# Nanobody design against a Spaetzle domain-containing protein from Lymnaea stagnalis

Target sequence: MECCPSETHYIHPRAGISRGGWLLEIYRDERTMQKFYQTACKDDVRDQPCHYIKHEYQPASRCVQRFSYVYAFVRFFNVSENFRLDYIRVKSSCSCELDLTLQDEIELH

Starting nanobody, numbered sequentially along the chain: QVQLVETGGGLVQAGGSLRLSCAASGSTSGIDAMGWFRQAPGKEREFVATIIWYDGGTYYADSVKGRFTISRDNGKNMVYLQMHSLKPEDTAIYYCAADGANEDDIGDSSLYWGQGTQVTVSS

This is the structural model for those sequences.
């Protein structure tokens, strides 16, 4: 069983988020769709306490959506410019994060 | 299948303020980002602002930076655009947009658009 259950799918997005946080149009036509391999936290898992860790750690834990960047053919949503290669953000994993800096006498054994 | 409904548009004098709201409904758990675009008469739709769902990061077009603020209400699937120091050049139809998964094909994502709300700034 996974501490942070996730799903992996190929996706065919119309829009992507650049390294600078801009929303970009992803090139698509009837014969060509850019596809990306994406691993997302399940809806009821993202930002929730992690499964299968010690009980004393669960309140300081959460399942975090992680991202990576891949090249795609994109442009700003102003149709006057040509498409170009740039990085877009894809969901890459769902991982458990512990914040033990909030130590209010958590018992560690 | 996300539905977006904008409210808050209207007529305002130059230098005035307005707050636009966008309510998202339907399959909203897959939303990665929401934002605002606008389209003035005879011009192409242009980017205004984006808020990133997972970390709350905000991004703005240069033409509105310092005057407009995008925000969200995490518990209500609401995104807001607070507009200050409005100019006649800000007159446009303002569209809310969301980047999220298509409910009928979870391997496909779409950019969803609202119907738009008119903002008119008189001089």
């Amino acid at each position: 069983m996974e501490c942070c259950p996730s799903e992996t799918h190929y996706i065919h997005p119309r829009a992507g988020i650049s390294r600078g946080g801009w929303l970009l149009e992803i090139y698509r036509d009837e014969r060509t769709m850019q596809k990306f391999y994406q691993t997302a936290c399940k809806d009821d898992v993202r930002d929730q306490p992690c499964h299968y860790i010690k009980h004393e750690y669960q309140p300081a834990s959460r399942c975090v959506q992680r991202f990576s960047y891949v090249y795609a053919f994109v442009r700003f949503f102003n149709v006057s410019e040509n498409f170009r290669l740039d990085y877009i953000r894809v969901k890459s994993s769902c991982s458990c994060e512990l914040d033990l800096t909030l130590q209010d006498e958590i018992e560690l054994h | 299948q996300v539905q977006l409904v904008e409210t808050g548009g209207g007529l305002v004098q130059a230098g005035g303020s307005l707050r636009l709201s966008c309510a998202a409904s339907g399959s909203t758990s897959g939303i990665d980002a929401m934002g605002w675009f606008r389209q003035a008469p005879g011009k192409e739709r242009e980017f205004v602002a984006t808020i990133i769902w997972y970390d709350g990061g905000t991004y703005y077009a240069d033409s509105v930076k310092g005057r407009f603020t995008i925000s969200r209400d995490n518990g209500k699937n609401m995104v807001y655009l607070q507009m200050h120091s409005l100019k006649p050049e800000d007159t446009a139809i303002y569209y809310c947009a969301a980047d999220g998964a298509n409910e009928d094909d979870i391997g496909d994502s779409s950019l969803y658009w609202g119907q738009g709300t008119q903002v008119t700034v008189s001089s």

All structures and shifts in binding described here are computed predictions, with no measurement to confirm them.

## Round 1: Y54→S

The binder's Y54, in CDR2, rests against target F67. Shrinking it to serine is predicted to be harmless but no improvement. Serine still reaches F67, which suggests that the ring is dispensable. The starting design remains the running best.

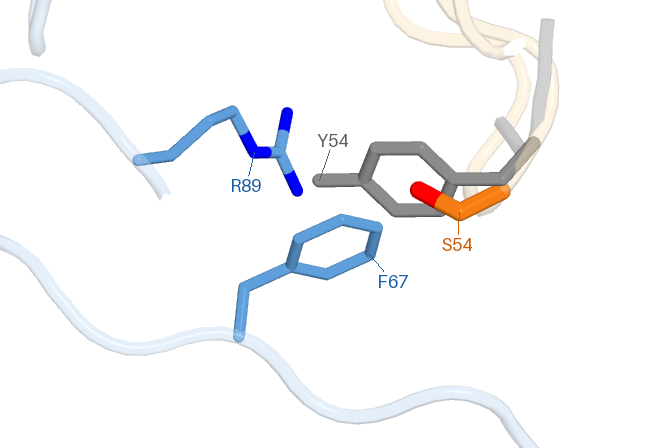
Y54→S, with the old side chain in gray, the new one in orange and target F67 and R89 in blue. In every panel, a dashed line is a polar contact in that particular model; only those that persist from model to model count as bonds in the text.

## Round 2: I106→E

In CDR3, I106 touches target H9. With glutamate there, the binder is about as likely to bind, by the model. The H9 contact gives way to a backbone hydrogen bond with target H12, perhaps an even trade, and the change is not kept.

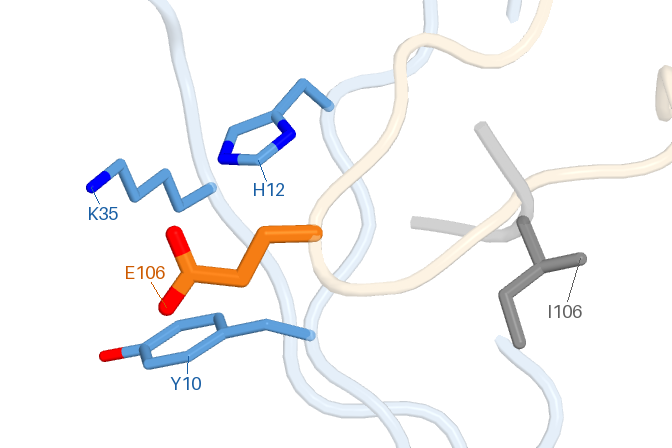
I106→E near target Y10, H12 and K35, with the old binder laid onto the new pose.

## Round 3: G107→S

G107 of CDR3 hydrogen-bonds to target H12, backbone to backbone. The calculation is indifferent to serine here. The backbone pairing survives, and serine also bonds to H12. Since the main chain probably does the work, the side chain adds little, and glycine stays.

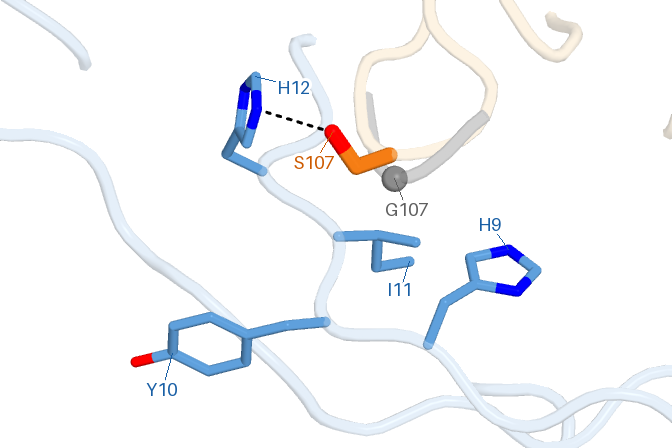
G107→S beside target H9, Y10, I11 and H12.

## Round 4: L111→F

L111 of CDR3 lies against target A15 and F77. Phenylalanine is predicted to leave binding unchanged. The ring keeps both contacts and reaches target L23, while binder D99 loses its own L23 contact, so the effects may cancel. Leucine stays.

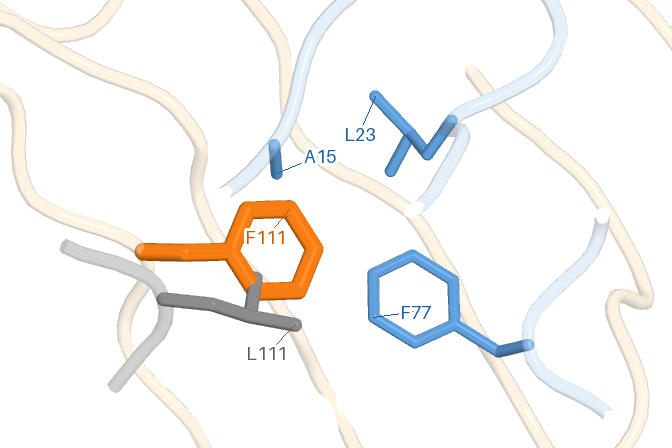
L111→F with target A15, L23 and F77.

## Round 5: S29→D

In CDR1, S29 hydrogen-bonds to target D43 and, through the backbone, to target R46. Aspartate is neither favored nor disfavored by the calculation and is not adopted. It loses both bonds and puts a negative charge beside D43, so this corner of the interface probably contributes little.

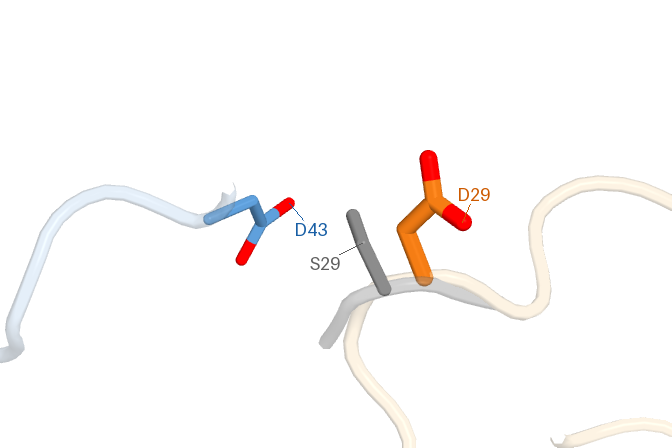
S29→D next to target D43.

## Round 6: L111→R

Arginine replaces the CDR3 leucine that touches target A15 and F77. This binder is less likely to bind, by the model, and is dropped. Its placement is too uncertain to show contacts, but a charged group plausibly suits this hydrophobic patch poorly.

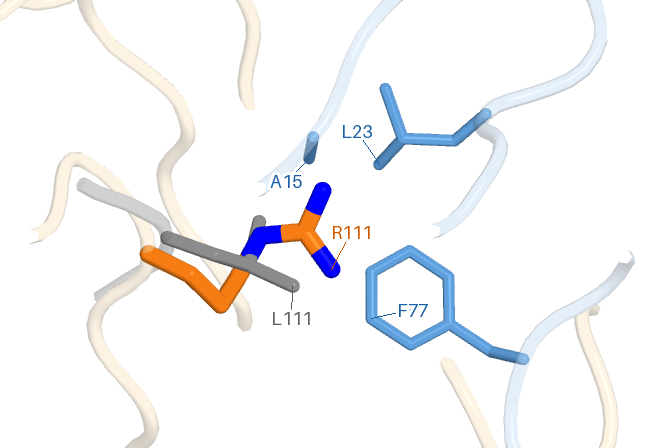
L111→R with target A15, L23 and F77.

## Round 7: D108→F and S109→D

Two CDR3 residues change together: D108, which forms a salt bridge with target R28, and S109, which touches target P13. The pair is predicted to diminish binding and is discarded. No reliable complex emerges. Losing the salt bridge or placing a charge against proline could be responsible, and the two cannot be separated.

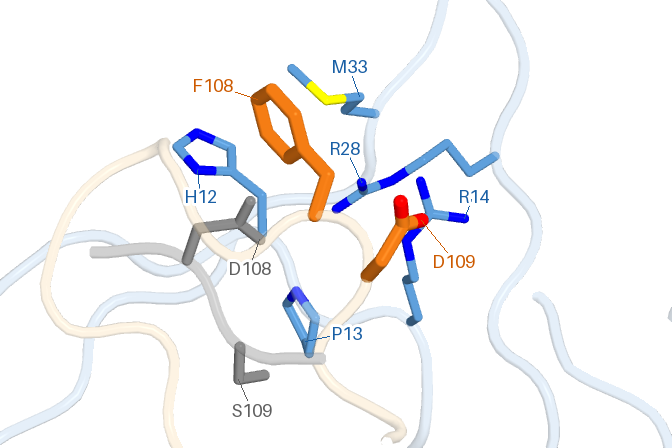
D108→F and S109→D laid onto the earlier design's pose, near target H12, P13, R14 and R28.

## Round 8: Y54→W

Tryptophan enlarges the CDR2 ring that meets target F67. The change is predicted to be harmless, with no benefit, and tyrosine stays. Tryptophan still contacts only F67, so its extra surface apparently goes unused.

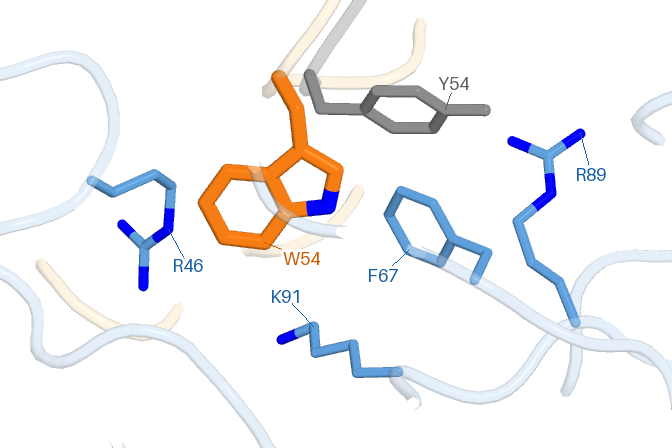
Y54→W among target R46, F67, R89 and K91.

## Round 9: Y54→H

Histidine offers a smaller, more polar ring where binder Y54 meets target F67. The calculation has no clear preference, and the running best stands. The variant cannot be placed with confidence, so contacts do not explain the tie.

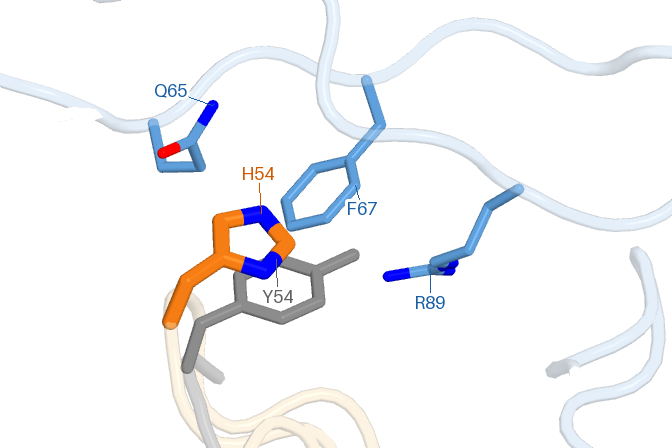
Y54→H near target Q65, F67 and R89.

## Round 10: A33→L

A33 of CDR1 only grazes target I17. Leucine in its place is predicted to be harmful and is rejected. With no dependable structure, one can only infer that the larger side chain may lack room.

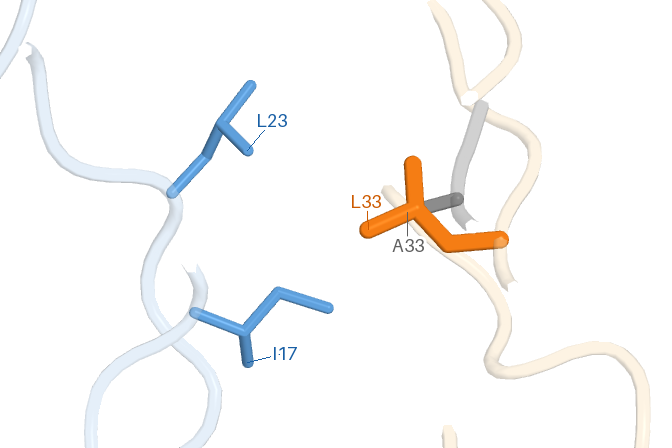
A33→L beside target I17 and L23.

## Round 11: L111→V

Valine shortens the CDR3 side chain lying on target A15 and F77. Predicted binding holds steady, and the change is not kept. Both contacts persist. Alongside phenylalanine and arginine, this suggests that hydrophobic character matters more here than exact size.

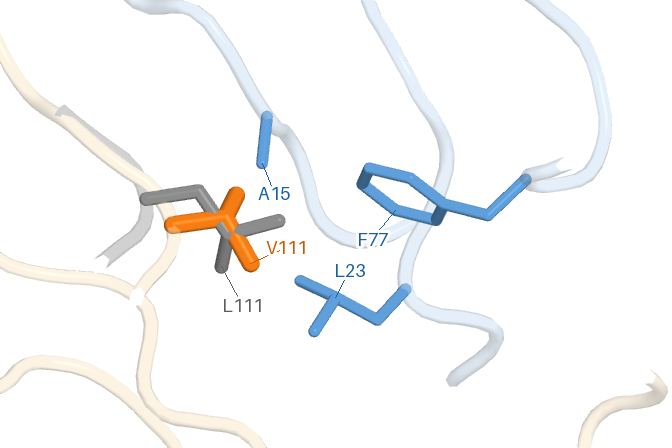
L111→V with target A15, L23 and F77.

## Round 12: A33→M and I52→T

Both binder residues face target I17: A33 of CDR1 brushes it, and I52 of CDR2 sits against it. The pair is disfavored by the calculation and dropped. There is no trustworthy pose to inspect. Crowding at position 33 would fit round 10, but threonine's smaller hydrophobic surface could also matter.

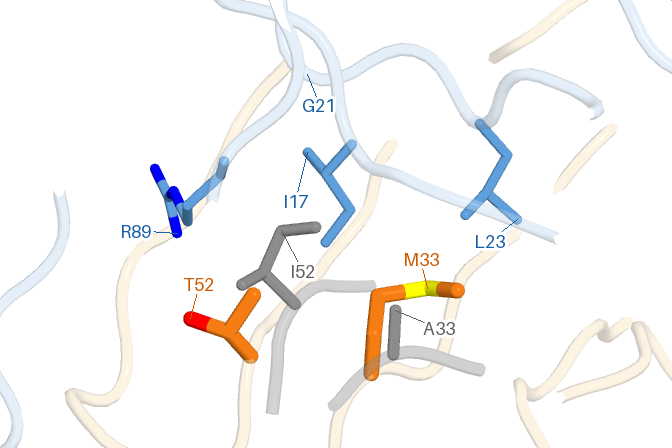
A33→M and I52→T near target I17, G21, L23 and R89.

## Round 13: Y54→M

Flexible methionine replaces the CDR2 tyrosine on target F67. By the model, the binder is no more or less likely to bind. Methionine touches target R46 and Q65 as well as F67, but brushing these polar side chains seems to bring little. The starting design is still the running best.

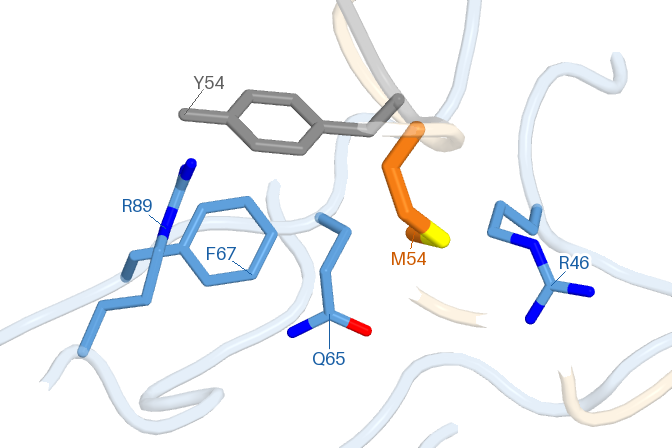
Y54→M among target R46, Q65, F67 and R89.

## Round 14: S109→Y

S109 of CDR3 touches only target P13. Tyrosine is predicted to boost binding, and this variant becomes the running best.

The ring covers target I11 and P13, and the residue hydrogen-bonds to target Q38 while pairing its backbone with that of target R14. Tyrosine probably suits the site because it offers both a broad nonpolar face and a polar tip. Elsewhere, binder D108 and W113 gain contacts with target H12 and F77 respectively, and binder D99 loses target L23. Those shifts also appear in neutral rounds, so they are unlikely to explain the gain alone.

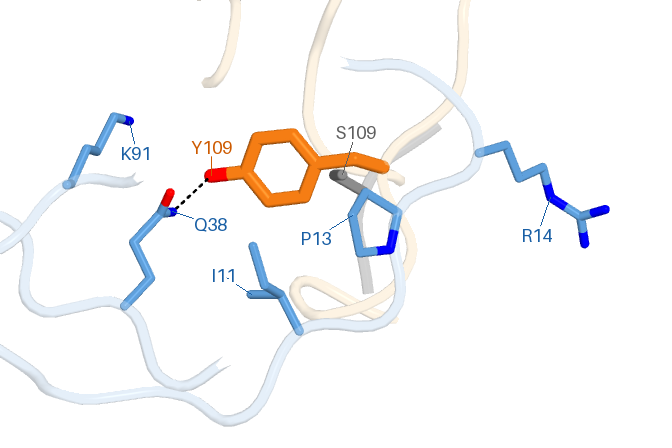
S109→Y with target I11, P13, R14, Q38 and K91.

## Round 15: Y54→H

With Y109 in place, histidine again replaces the CDR2 tyrosine against target F67. This time the change is predicted to be harmful, and Y54 stays. Histidine touches target R46 and F67, but in CDR3, D108 loses target H12 and S110 loses its hydrogen bond to target R14. The binder may settle differently, and the contrast with round 9 suggests that histidine's effect depends on the rest of the design.

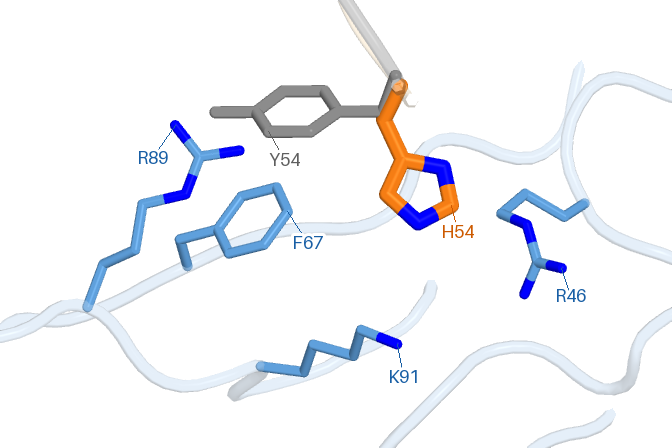
Y54→H among target R46, F67, R89 and K91.

## Round 16: S110→R and L111→M

In CDR3, S110 hydrogen-bonds to target R14, and L111 contacts target A15 and F77. The calculation favors the double change, which joins Y109 in the running best.

R110 lies along target R14 despite their like charges, and M111 adds target L23 to leucine's contacts. Target A15 also gains a contact with binder D99 and a backbone hydrogen bond with binder Y109. Closer seating of the loop may outweigh the repulsion, but neither change can be credited separately.

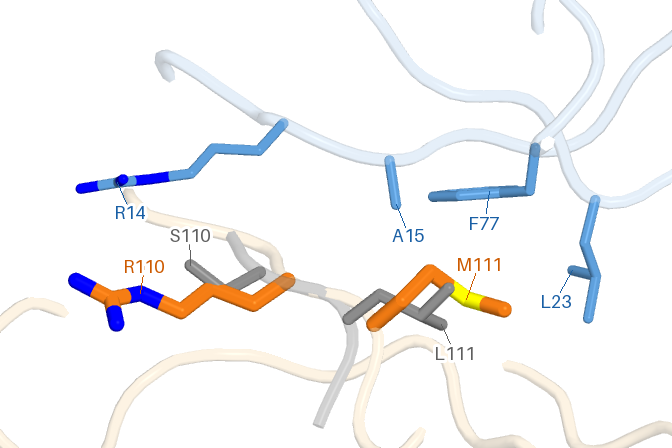
S110→R and L111→M with target R14, A15, L23 and F77.

## Round 17: D99→I

D99 of CDR3 now touches target A15. With isoleucine there, the binder is more likely to bind, by the model, and the change is carried forward.

I99 contacts target A15, G16 and L23. A branched hydrocarbon probably fits this nonpolar surface better than a carboxylate, which is costly to take out of water. The gain comes even though binder M111 loses its contact with A15 and Y109 its backbone bond to it.

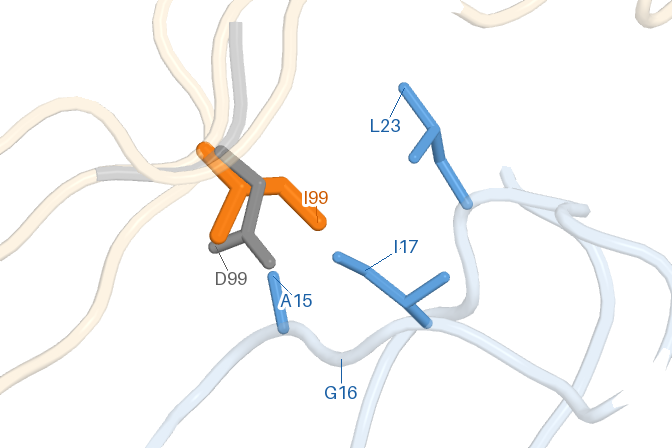
D99→I beside target A15, G16, I17 and L23.

## The final design

The overall best carries D99→I, S109→Y, S110→R and L111→M, all in CDR3. By the model, it is far more likely to bind than the starting design, though its interface is predicted with only moderate confidence.

Final sequence: QVQLVETGGGLVQAGGSLRLSCAASGSTSGIDAMGWFRQAPGKEREFVATIIWYDGGTYYADSVKGRFTISRDNGKNMVYLQMHSLKPEDTAIYYCAAIGANEDDIGDYRMYWGQGTQVTVSS

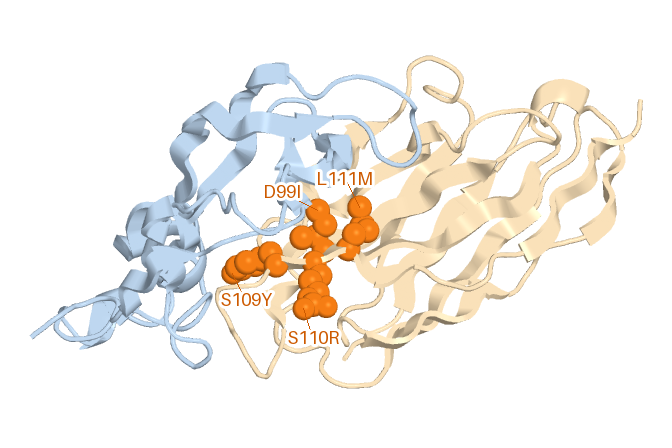
The final complex, with the target in pale blue, the binder in pale orange and side chains that differ from the start as orange spheres.

## What this target wants from a binder

The predictions favor a CDR3 that follows the target from H9 to G16, with binder G107 and Y109 bonding to the backbone of target H12 and R14. At binder position 109 they favor tyrosine, which covers target I11 and P13 and, in the final complex, hydrogen-bonds to target Q38 and K91.

They also favor hydrophobic cover over target A15, L23 and F77. The binder supplies it through isoleucine at 99 and a nonpolar residue at 111, supported by framework F37 and W113. Leucine, valine and phenylalanine fare alike at 111, while methionine is favored together with R110 and is untested alone. Binder F47 on target W22 and Y59 on target G20 and G21 extend the interface, though neither is varied.

The calculations disfavor arginine at binder position 111, leucine at 33, and the pairs A33→M with I52→T and D108→F with S109→D. That argues for keeping small A33 and hydrophobic I52 against target I17. The changes tried at binder positions 29, 54, 106 and 107 bring no predicted gain, and histidine at 54 is disfavored once Y109 is present.